# Substitutions in a minibinder against a Winogradskyella lipocalin-like protein

The binding site on this lipocalin-like protein from Winogradskyella posed a problem of mixed chemistry. Its strands and loops placed aromatic rings among acidic, basic and hydroxyl groups, so a binder had to cover nonpolar surface while leaving polar atoms with partners.

Target sequence: MLFGLVTTSMVSQEIHSQYVYKKEKLKQKSTNGISWNYVDSDSLVLYKNGTFHRTKFYHYHSIIYSELKGHWNIENSTLILKLTLEKDDRLDNHWTEINTALTYRIKKRKIKPINGFEFYAIRNLKRVKD

Starting 94-residue minibinder: SKREKIEELEAAVKELLDAVESGKIPANEIELENLKDQYEMVKSVKEKGLDDPDYKKRGLLHMEKYFDFIAFDFGDNPKAKKIIDAIEENLKEL

All structures, and all judgments of stronger, weaker or unchanged binding, came from computation rather than measurement. The starting binder met the target mainly through helices 2 and 3. Each step altered the best design so far, and every substitution was in the binder.

## Step 1: Phe69 to Glu and Phe72 to Tyr

The variant with Phe69 to Glu and Phe72 to Tyr was predicted to gain affinity. On helix 3, Glu69 still lay against target Tyr58 and Tyr60, traded Ile64 for His61, and added hydrogen bonds to Tyr58, Ser62 and the backbone of His61 and Ser62. Tyr72 exchanged target Ile34 for packing and a hydrogen bond with Trp36. Satisfying these polar groups probably helped, although neither substitution could be credited alone. Both were carried forward.

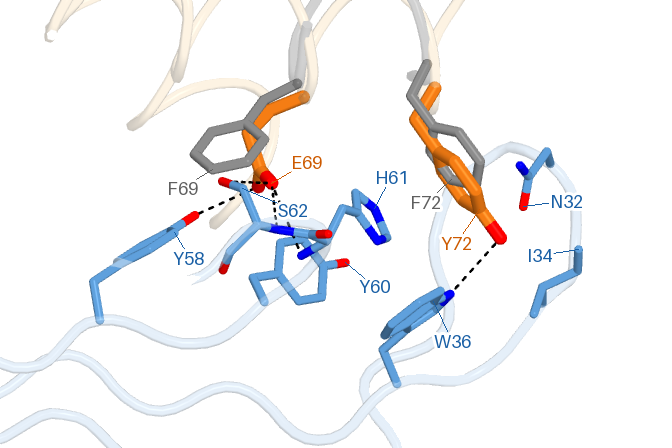
Phe69 to Glu and Phe72 to Tyr, with old side chains gray, new ones orange, and target residues including Trp36, Tyr58 and Ser62 blue. Dashes in these pictures mark polar contacts in a single prediction; the discussion ignores those that don't recur across predictions.

## Step 2: Ile30 to Lys

Carrying Ile30 to Lys, the binder was predicted to bind far worse than the best design so far. Ile30, on helix 2, had nestled among target Lys25, Gln28, Tyr38 and Tyr60. Lysine left the first two and formed a salt bridge with target Asp40, but also approached Arg123. Repulsion and altered packing plausibly outweighed the new ion pair, and Ile30 was retained.

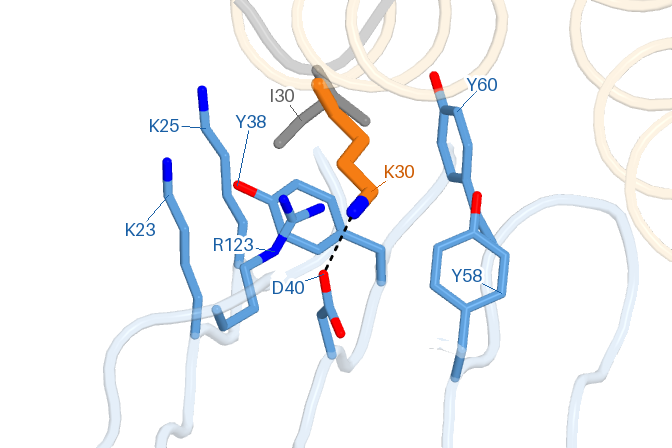
Ile30 to Lys beside target Tyr38, Asp40, Tyr60 and Arg123.

## Step 3: Asp73 to Asn

Taken on its own, Asp73 to Asn appeared binding-neutral in the prediction. The amide preserved the hydrogen bond from helix 3 to target His61, and the residue's backbone added one to Thr31. This suggested that a negative charge was dispensable here. The substitution was not adopted.

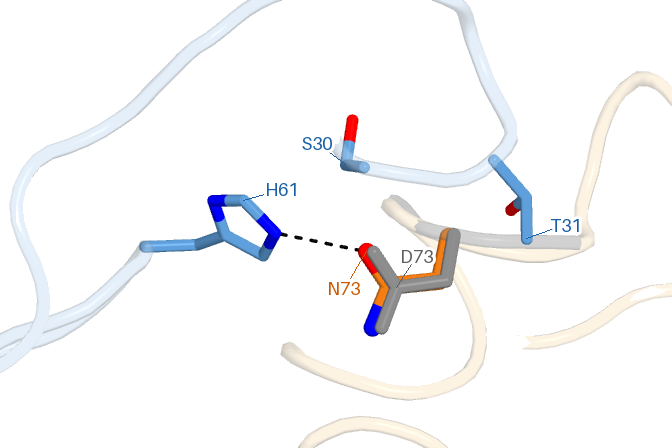
Asp73 to Asn with target Ser30, Thr31 and His61.

## Step 4: Ile30 to Leu and Glu69 to Lys

Introduced together, Ile30 to Leu and Glu69 to Lys lowered the predicted affinity. Leucine, which branches farther from the backbone than isoleucine, reached target Trp36 but left Lys25 and Tyr60. Lys69 kept a hydrogen bond to target Ser62 but lost contact with His61. Either loss could have mattered, and both substitutions were discarded.

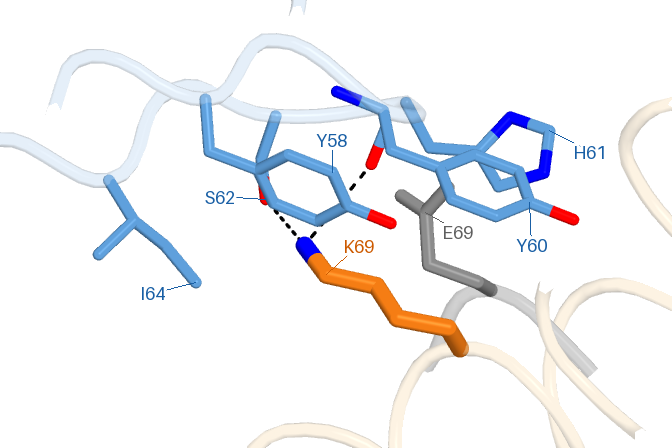
Glu69 to Lys near target Tyr58, Tyr60, His61 and Ser62.

## Step 5: Glu69 to Tyr

The Glu69 to Tyr variant was expected to keep about the same affinity. Like glutamate, tyrosine rested against target Tyr58, Tyr60 and His61 and hydrogen-bonded to both the side chain and backbone of Ser62. This blend of packing and hydrogen bonding seemed more important than charge. Glu69 stayed in place.

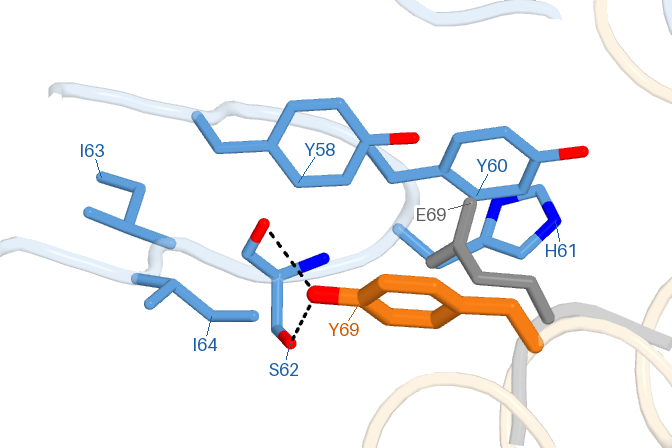
Glu69 to Tyr among target Tyr58, Tyr60, His61 and Ser62.

## Step 6: His62 to Lys

With His62 to Lys, the binder was modelled as binding better than the best design so far. The histidine on helix 3 had leaned on target Phe119 and Tyr120. Lysine kept the Phe119 contact, formed a salt bridge with target Glu86, and met Arg90 through packing and a backbone hydrogen bond. Its long, flexible chain apparently suited this charged patch, and it was carried forward.

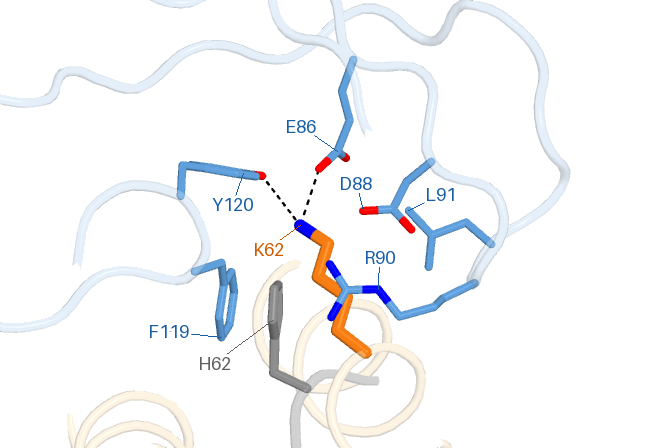
His62 to Lys with target Glu86, Arg90, Phe119 and Tyr120.

## Step 7: Gly59 to Phe and Leu61 to Trp

Taken together, Gly59 to Phe and Leu61 to Trp appeared neutral for computed binding. On helix 3, Phe59 found no lasting partner, while Trp61 kept target Leu91 and added Arg90. Binder Lys62 lost its salt bridge to target Glu86 and its packing against Arg90, so gains and losses may have cancelled. Neither substitution was kept.

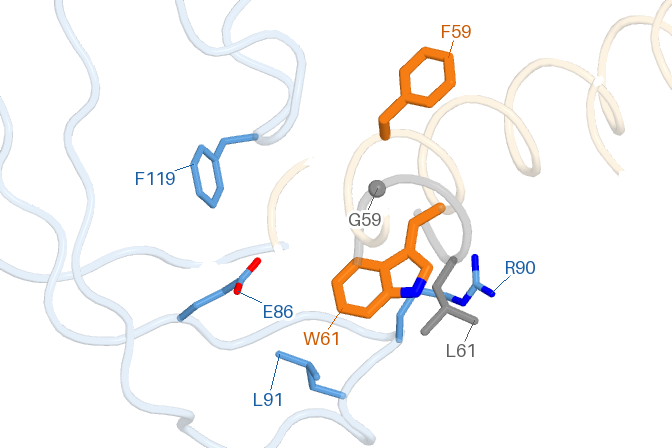
Leu61 to Trp and Gly59 to Phe with target Glu86, Arg90, Leu91 and Phe119.

## Step 8: Lys62 to Arg and Glu69 to Gln

Introducing Lys62 to Arg and Glu69 to Gln severely compromised the predicted affinity. Arginine preserved the charge but engaged target Ser66 and Asp88 instead of Glu86 and Arg90. Gln69 held only target Tyr58, releasing Tyr60, His61 and Ser62. Both seemingly conservative changes thus altered the contacts, and their costs could not be separated. The pair was rejected.

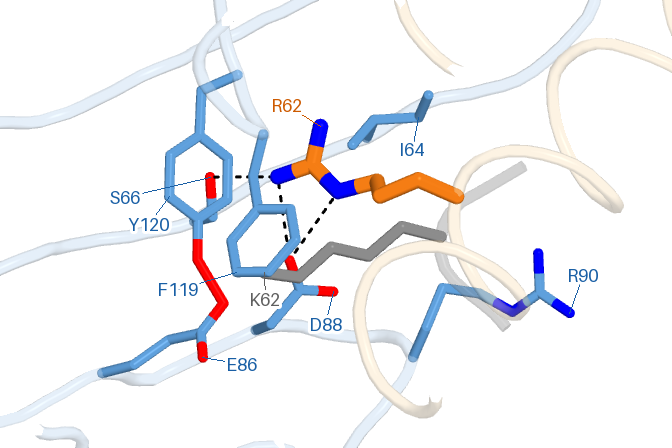
Lys62 to Arg near target Ser66, Glu86, Asp88 and Arg90.

## Step 9: Lys62 to Leu

The Lys62 to Leu variant was predicted to lose much of its affinity. Leucine touched target Phe119 but had no link to Glu86 or Arg90. A shorter, nonpolar side chain seemed a poor match for these charged neighbours, and Lys62 was retained.

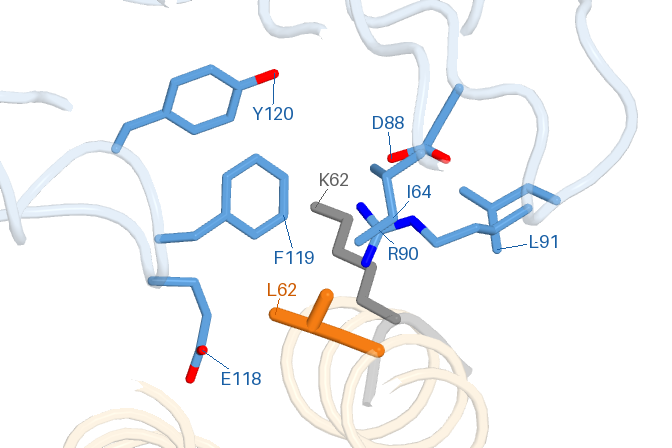
Lys62 to Leu with target Asp88, Arg90 and Phe119.

## Step 10: Lys48 to Arg and Asp76 to Glu

Carrying Lys48 to Arg and Asp76 to Glu, the binder was expected to bind better. Position 48, on helix 2, gave up its salt bridge with target Glu118, and neither Arg48 nor the loop residue Glu76 touched the target consistently. Elsewhere, binder Glu31 gained a hydrogen bond to target Tyr60, and binder Lys65 a salt bridge with target Asp89. Direct contacts did not explain the improvement, which may have been indirect. Both substitutions were carried forward.

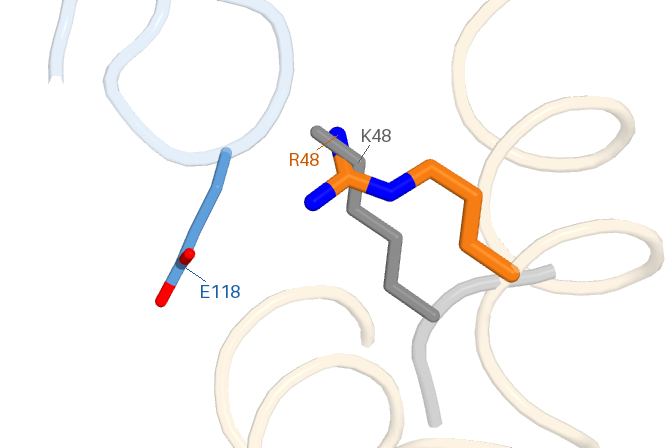
Lys48 to Arg with target Glu118.

## Step 11: Asp37 to Phe and Glu69 to Ser

As a pair, Asp37 to Phe and Glu69 to Ser appeared to disfavor modelled binding strongly. Phe37, on helix 2, lay against target Ile122 and Arg123 but could not replace aspartate's salt bridge to the arginine. Ser69 touched only target Tyr60, probably being too short to reach glutamate's hydrogen-bond partners. Both were dropped.

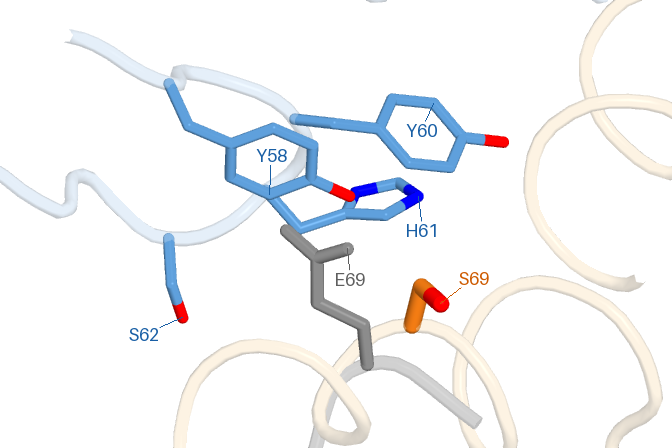
Glu69 to Ser beside target Tyr58, Tyr60, His61 and Ser62.

## Step 12: Glu69 to Lys and Tyr72 to Phe

Placed in the binder, Glu69 to Lys and Tyr72 to Phe gave a much lower computed affinity. Lys69 again hydrogen-bonded to target Ser62 yet lost His61. Lacking the hydroxyl, Phe72 moved from target Asn32 and Trp36 to Ile34. Either change could have weakened the hold of helix 3, and neither was adopted.

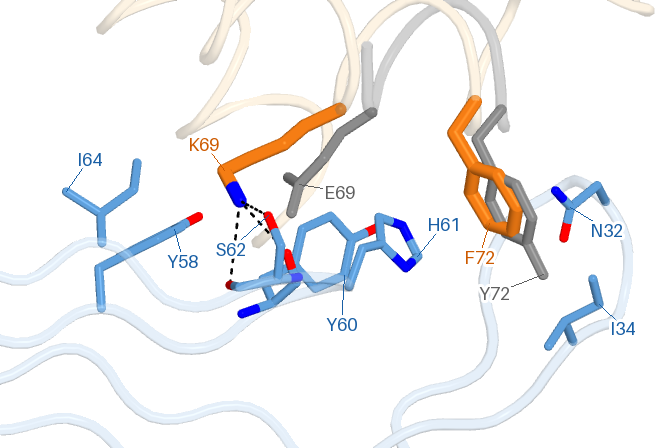
Glu69 to Lys and Tyr72 to Phe with target Asn32, Ile34, His61 and Ser62.

## Step 13: Lys65 to Tyr

The Lys65 to Tyr variant was predicted to suffer a large loss of affinity. On helix 3, the ring still met target Ile64 and Arg90, but the Ser62 contact, the hydrogen bond to the Ile63 backbone and the salt bridge with Asp89 disappeared. Packing apparently could not make up for the missing amine, so Lys65 remained.

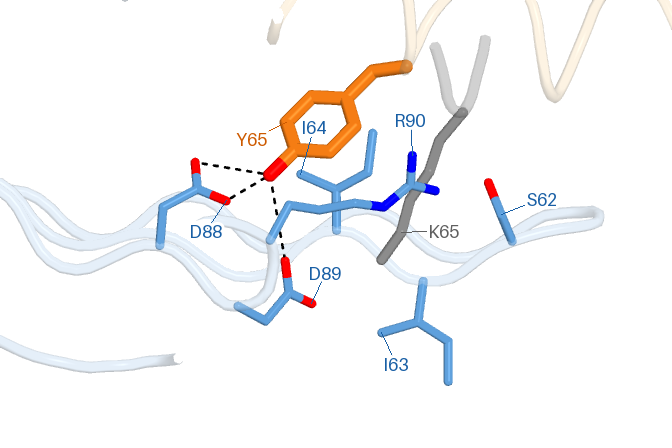
Lys65 to Tyr near target Ile63, Ile64, Asp89 and Arg90.

## Step 14: Lys62 to His and Tyr72 to Gln

Bearing Lys62 to His and Tyr72 to Gln, the binder was modelled as binding far worse. His62 returned to target Phe119 and Tyr120 and hydrogen-bonded to Arg90, but lacked the Glu86 salt bridge. Gln72 kept its backbone hydrogen bond to target Asn32 while losing the packing that the ring had made with Asn32 and Trp36. Both changes may have contributed, and both were discarded.

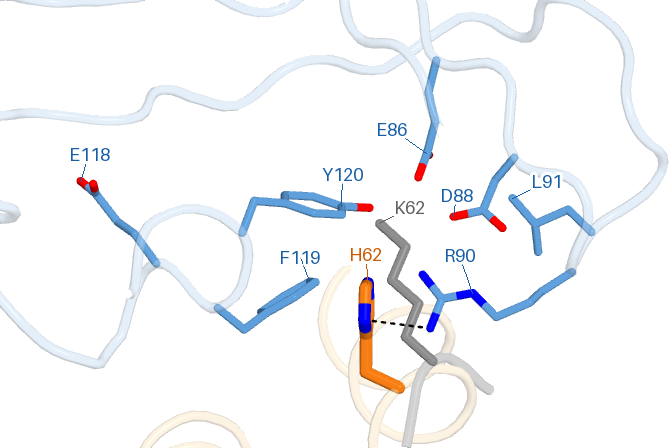
Lys62 to His with target Glu86, Arg90, Phe119 and Tyr120.

## Step 15: Lys65 to His and Glu69 to Leu

In combination, Lys65 to His and Glu69 to Leu appeared highly unfavorable for predicted binding. His65 hydrogen-bonded to target Arg90 but no longer reached Ile63 or Asp89. Leu69, whose side chain cannot hydrogen-bond, touched only target Tyr58. The thinner polar network along helix 3 was a likely cause, and the pair was set aside.

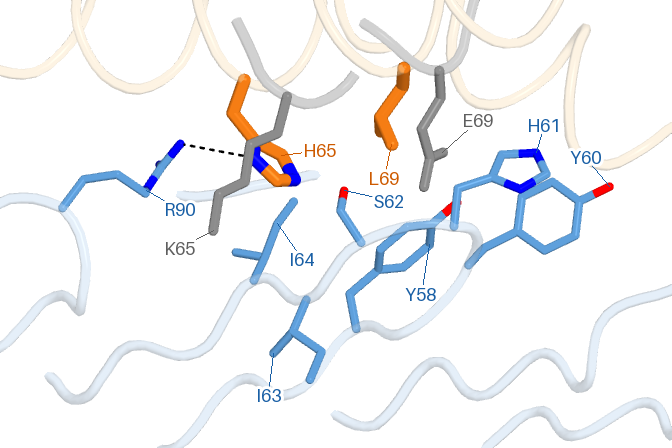
Lys65 to His and Glu69 to Leu among target Tyr58, Ser62, Ile63 and Arg90.

## Step 16: Ala27 to Gln

Introduced into the loop before helix 2, Ala27 to Gln sharply reduced the expected affinity. Both residues merely grazed target Thr31, which left the result unexplained locally. Binder Pro26 and Asn28 lost contacts with target Thr31 and Gln28, respectively, hinting that the larger side chain disturbed the loop. Ala27 was kept.

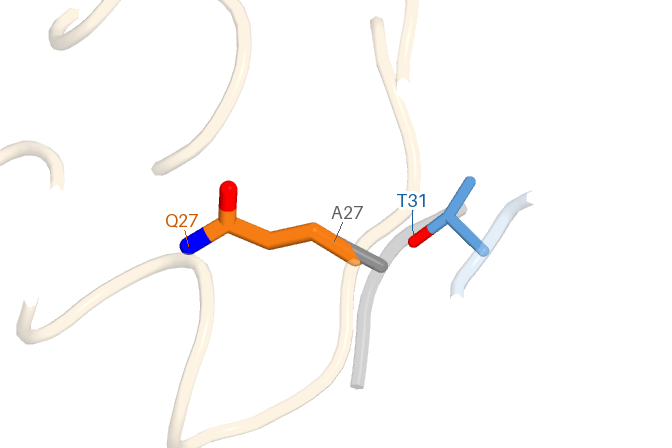
Ala27 to Gln beside target Thr31.

## Step 17: Ile30 to Thr

The Ile30 to Thr variant was computed to lose affinity heavily. The binder settled into a different pose, in which Thr30 had no persistent contact with the target. Threonine branches like isoleucine but is smaller and polar, which suggested that nonpolar bulk against target Tyr38 and Tyr60 helped to anchor helix 2. Ile30 was retained.

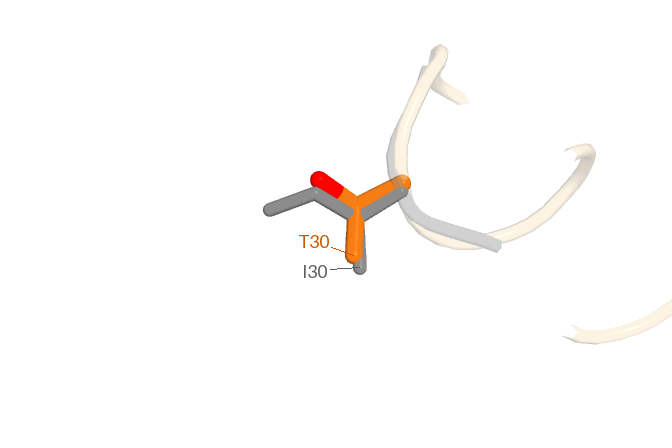
Ile30 to Thr, with the old binder laid onto the new pose and no target residue near enough to draw.

## Step 18: Arg58 to Tyr

Carrying Arg58 to Tyr, the binder was predicted to bind far more weakly. From helix 3, arginine had formed salt bridges with target Glu86 and Glu118, whereas tyrosine rested on Leu91 and Ile98. Nonpolar contact seemed inadequate compensation for the lost charge pairing, and the arginine stayed.

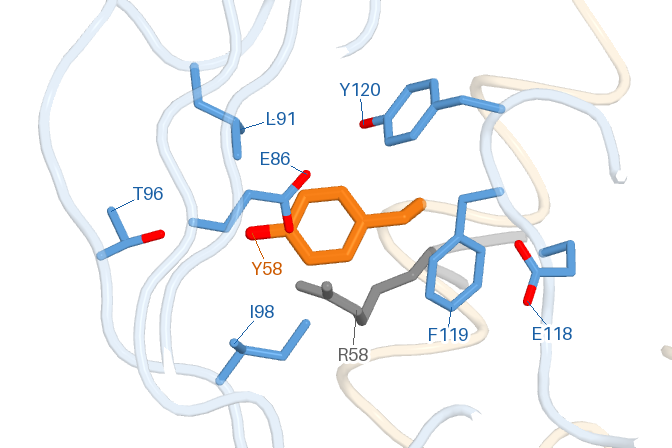
Arg58 to Tyr with target Glu86, Leu91, Ile98 and Glu118.

## Step 19: Glu31 to Met and Asp73 to Leu

Taken jointly, Glu31 to Met and Asp73 to Leu appeared to weaken modelled binding greatly. Glu31, on helix 2, had lain against target Ser30 and Thr31 and hydrogen-bonded to Thr31 and Tyr60, but methionine held none of them. Leu73 traded a hydrogen bond to target His61 for packing against Tyr60. The missing hydrogen bonds were a plausible cause, and neither substitution was kept.

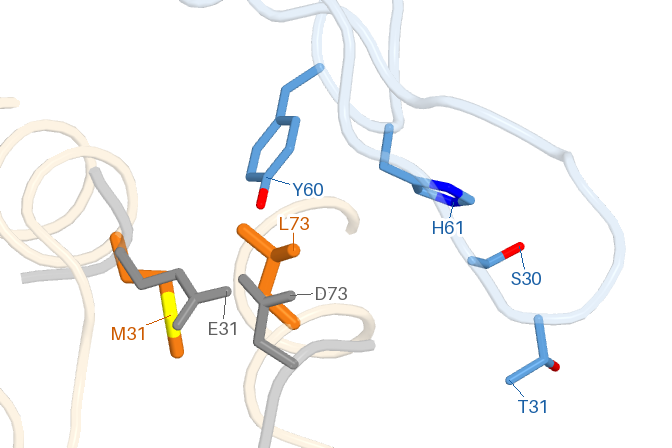
Glu31 to Met and Asp73 to Leu near target Ser30, Thr31, Tyr60 and His61.

## The final design and the preferences of the site

The best design overall emerged from step 10 and was predicted to bind far better than the starting design, with a confidently modelled interface. It carried Lys48 to Arg, His62 to Lys, Phe69 to Glu, Phe72 to Tyr and Asp76 to Glu.

Final sequence: SKREKIEELEAAVKELLDAVESGKIPANEIELENLKDQYEMVKSVKERGLDDPDYKKRGLLKMEKYFDEIAYDFGENPKAKKIIDAIEENLKEL

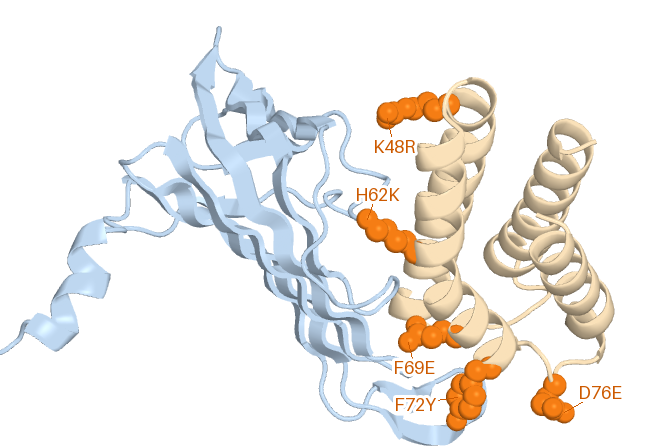
The whole final complex, with the target pale blue, the binder pale orange and side chains that differ from the start as orange spheres.

On binder helix 3, the predictions favored long, positive side chains facing target Glu86, Asp89 and Glu118, specifically Arg58, Lys62 and Lys65. Replacing any one alone with an uncharged residue was very costly, although Lys62 lost its salt bridge in step 7 without a net penalty. At binder position 69, they favored glutamate or tyrosine, which both packed against target Tyr58, Tyr60 and His61 while hydrogen-bonding to Ser62. Binder Tyr72 appeared suited to target Asn32 and Trp36, though it was never varied alone, and position 73 accepted aspartate or asparagine opposite target His61.

Around binder helix 2, the predictions favored a small residue at position 27 and nonpolar isoleucine at 30. Evidence from paired substitutions also supported keeping binder Glu31 opposite target Thr31 and binder Asp37 opposite target Arg123. Arg48 and Glu76 were favored as a pair, for no evident direct reason. Overall, the predictions argued against a charged or small polar side chain at binder position 30, and against exchanging salt bridges and hydrogen bonds for nonpolar contact alone.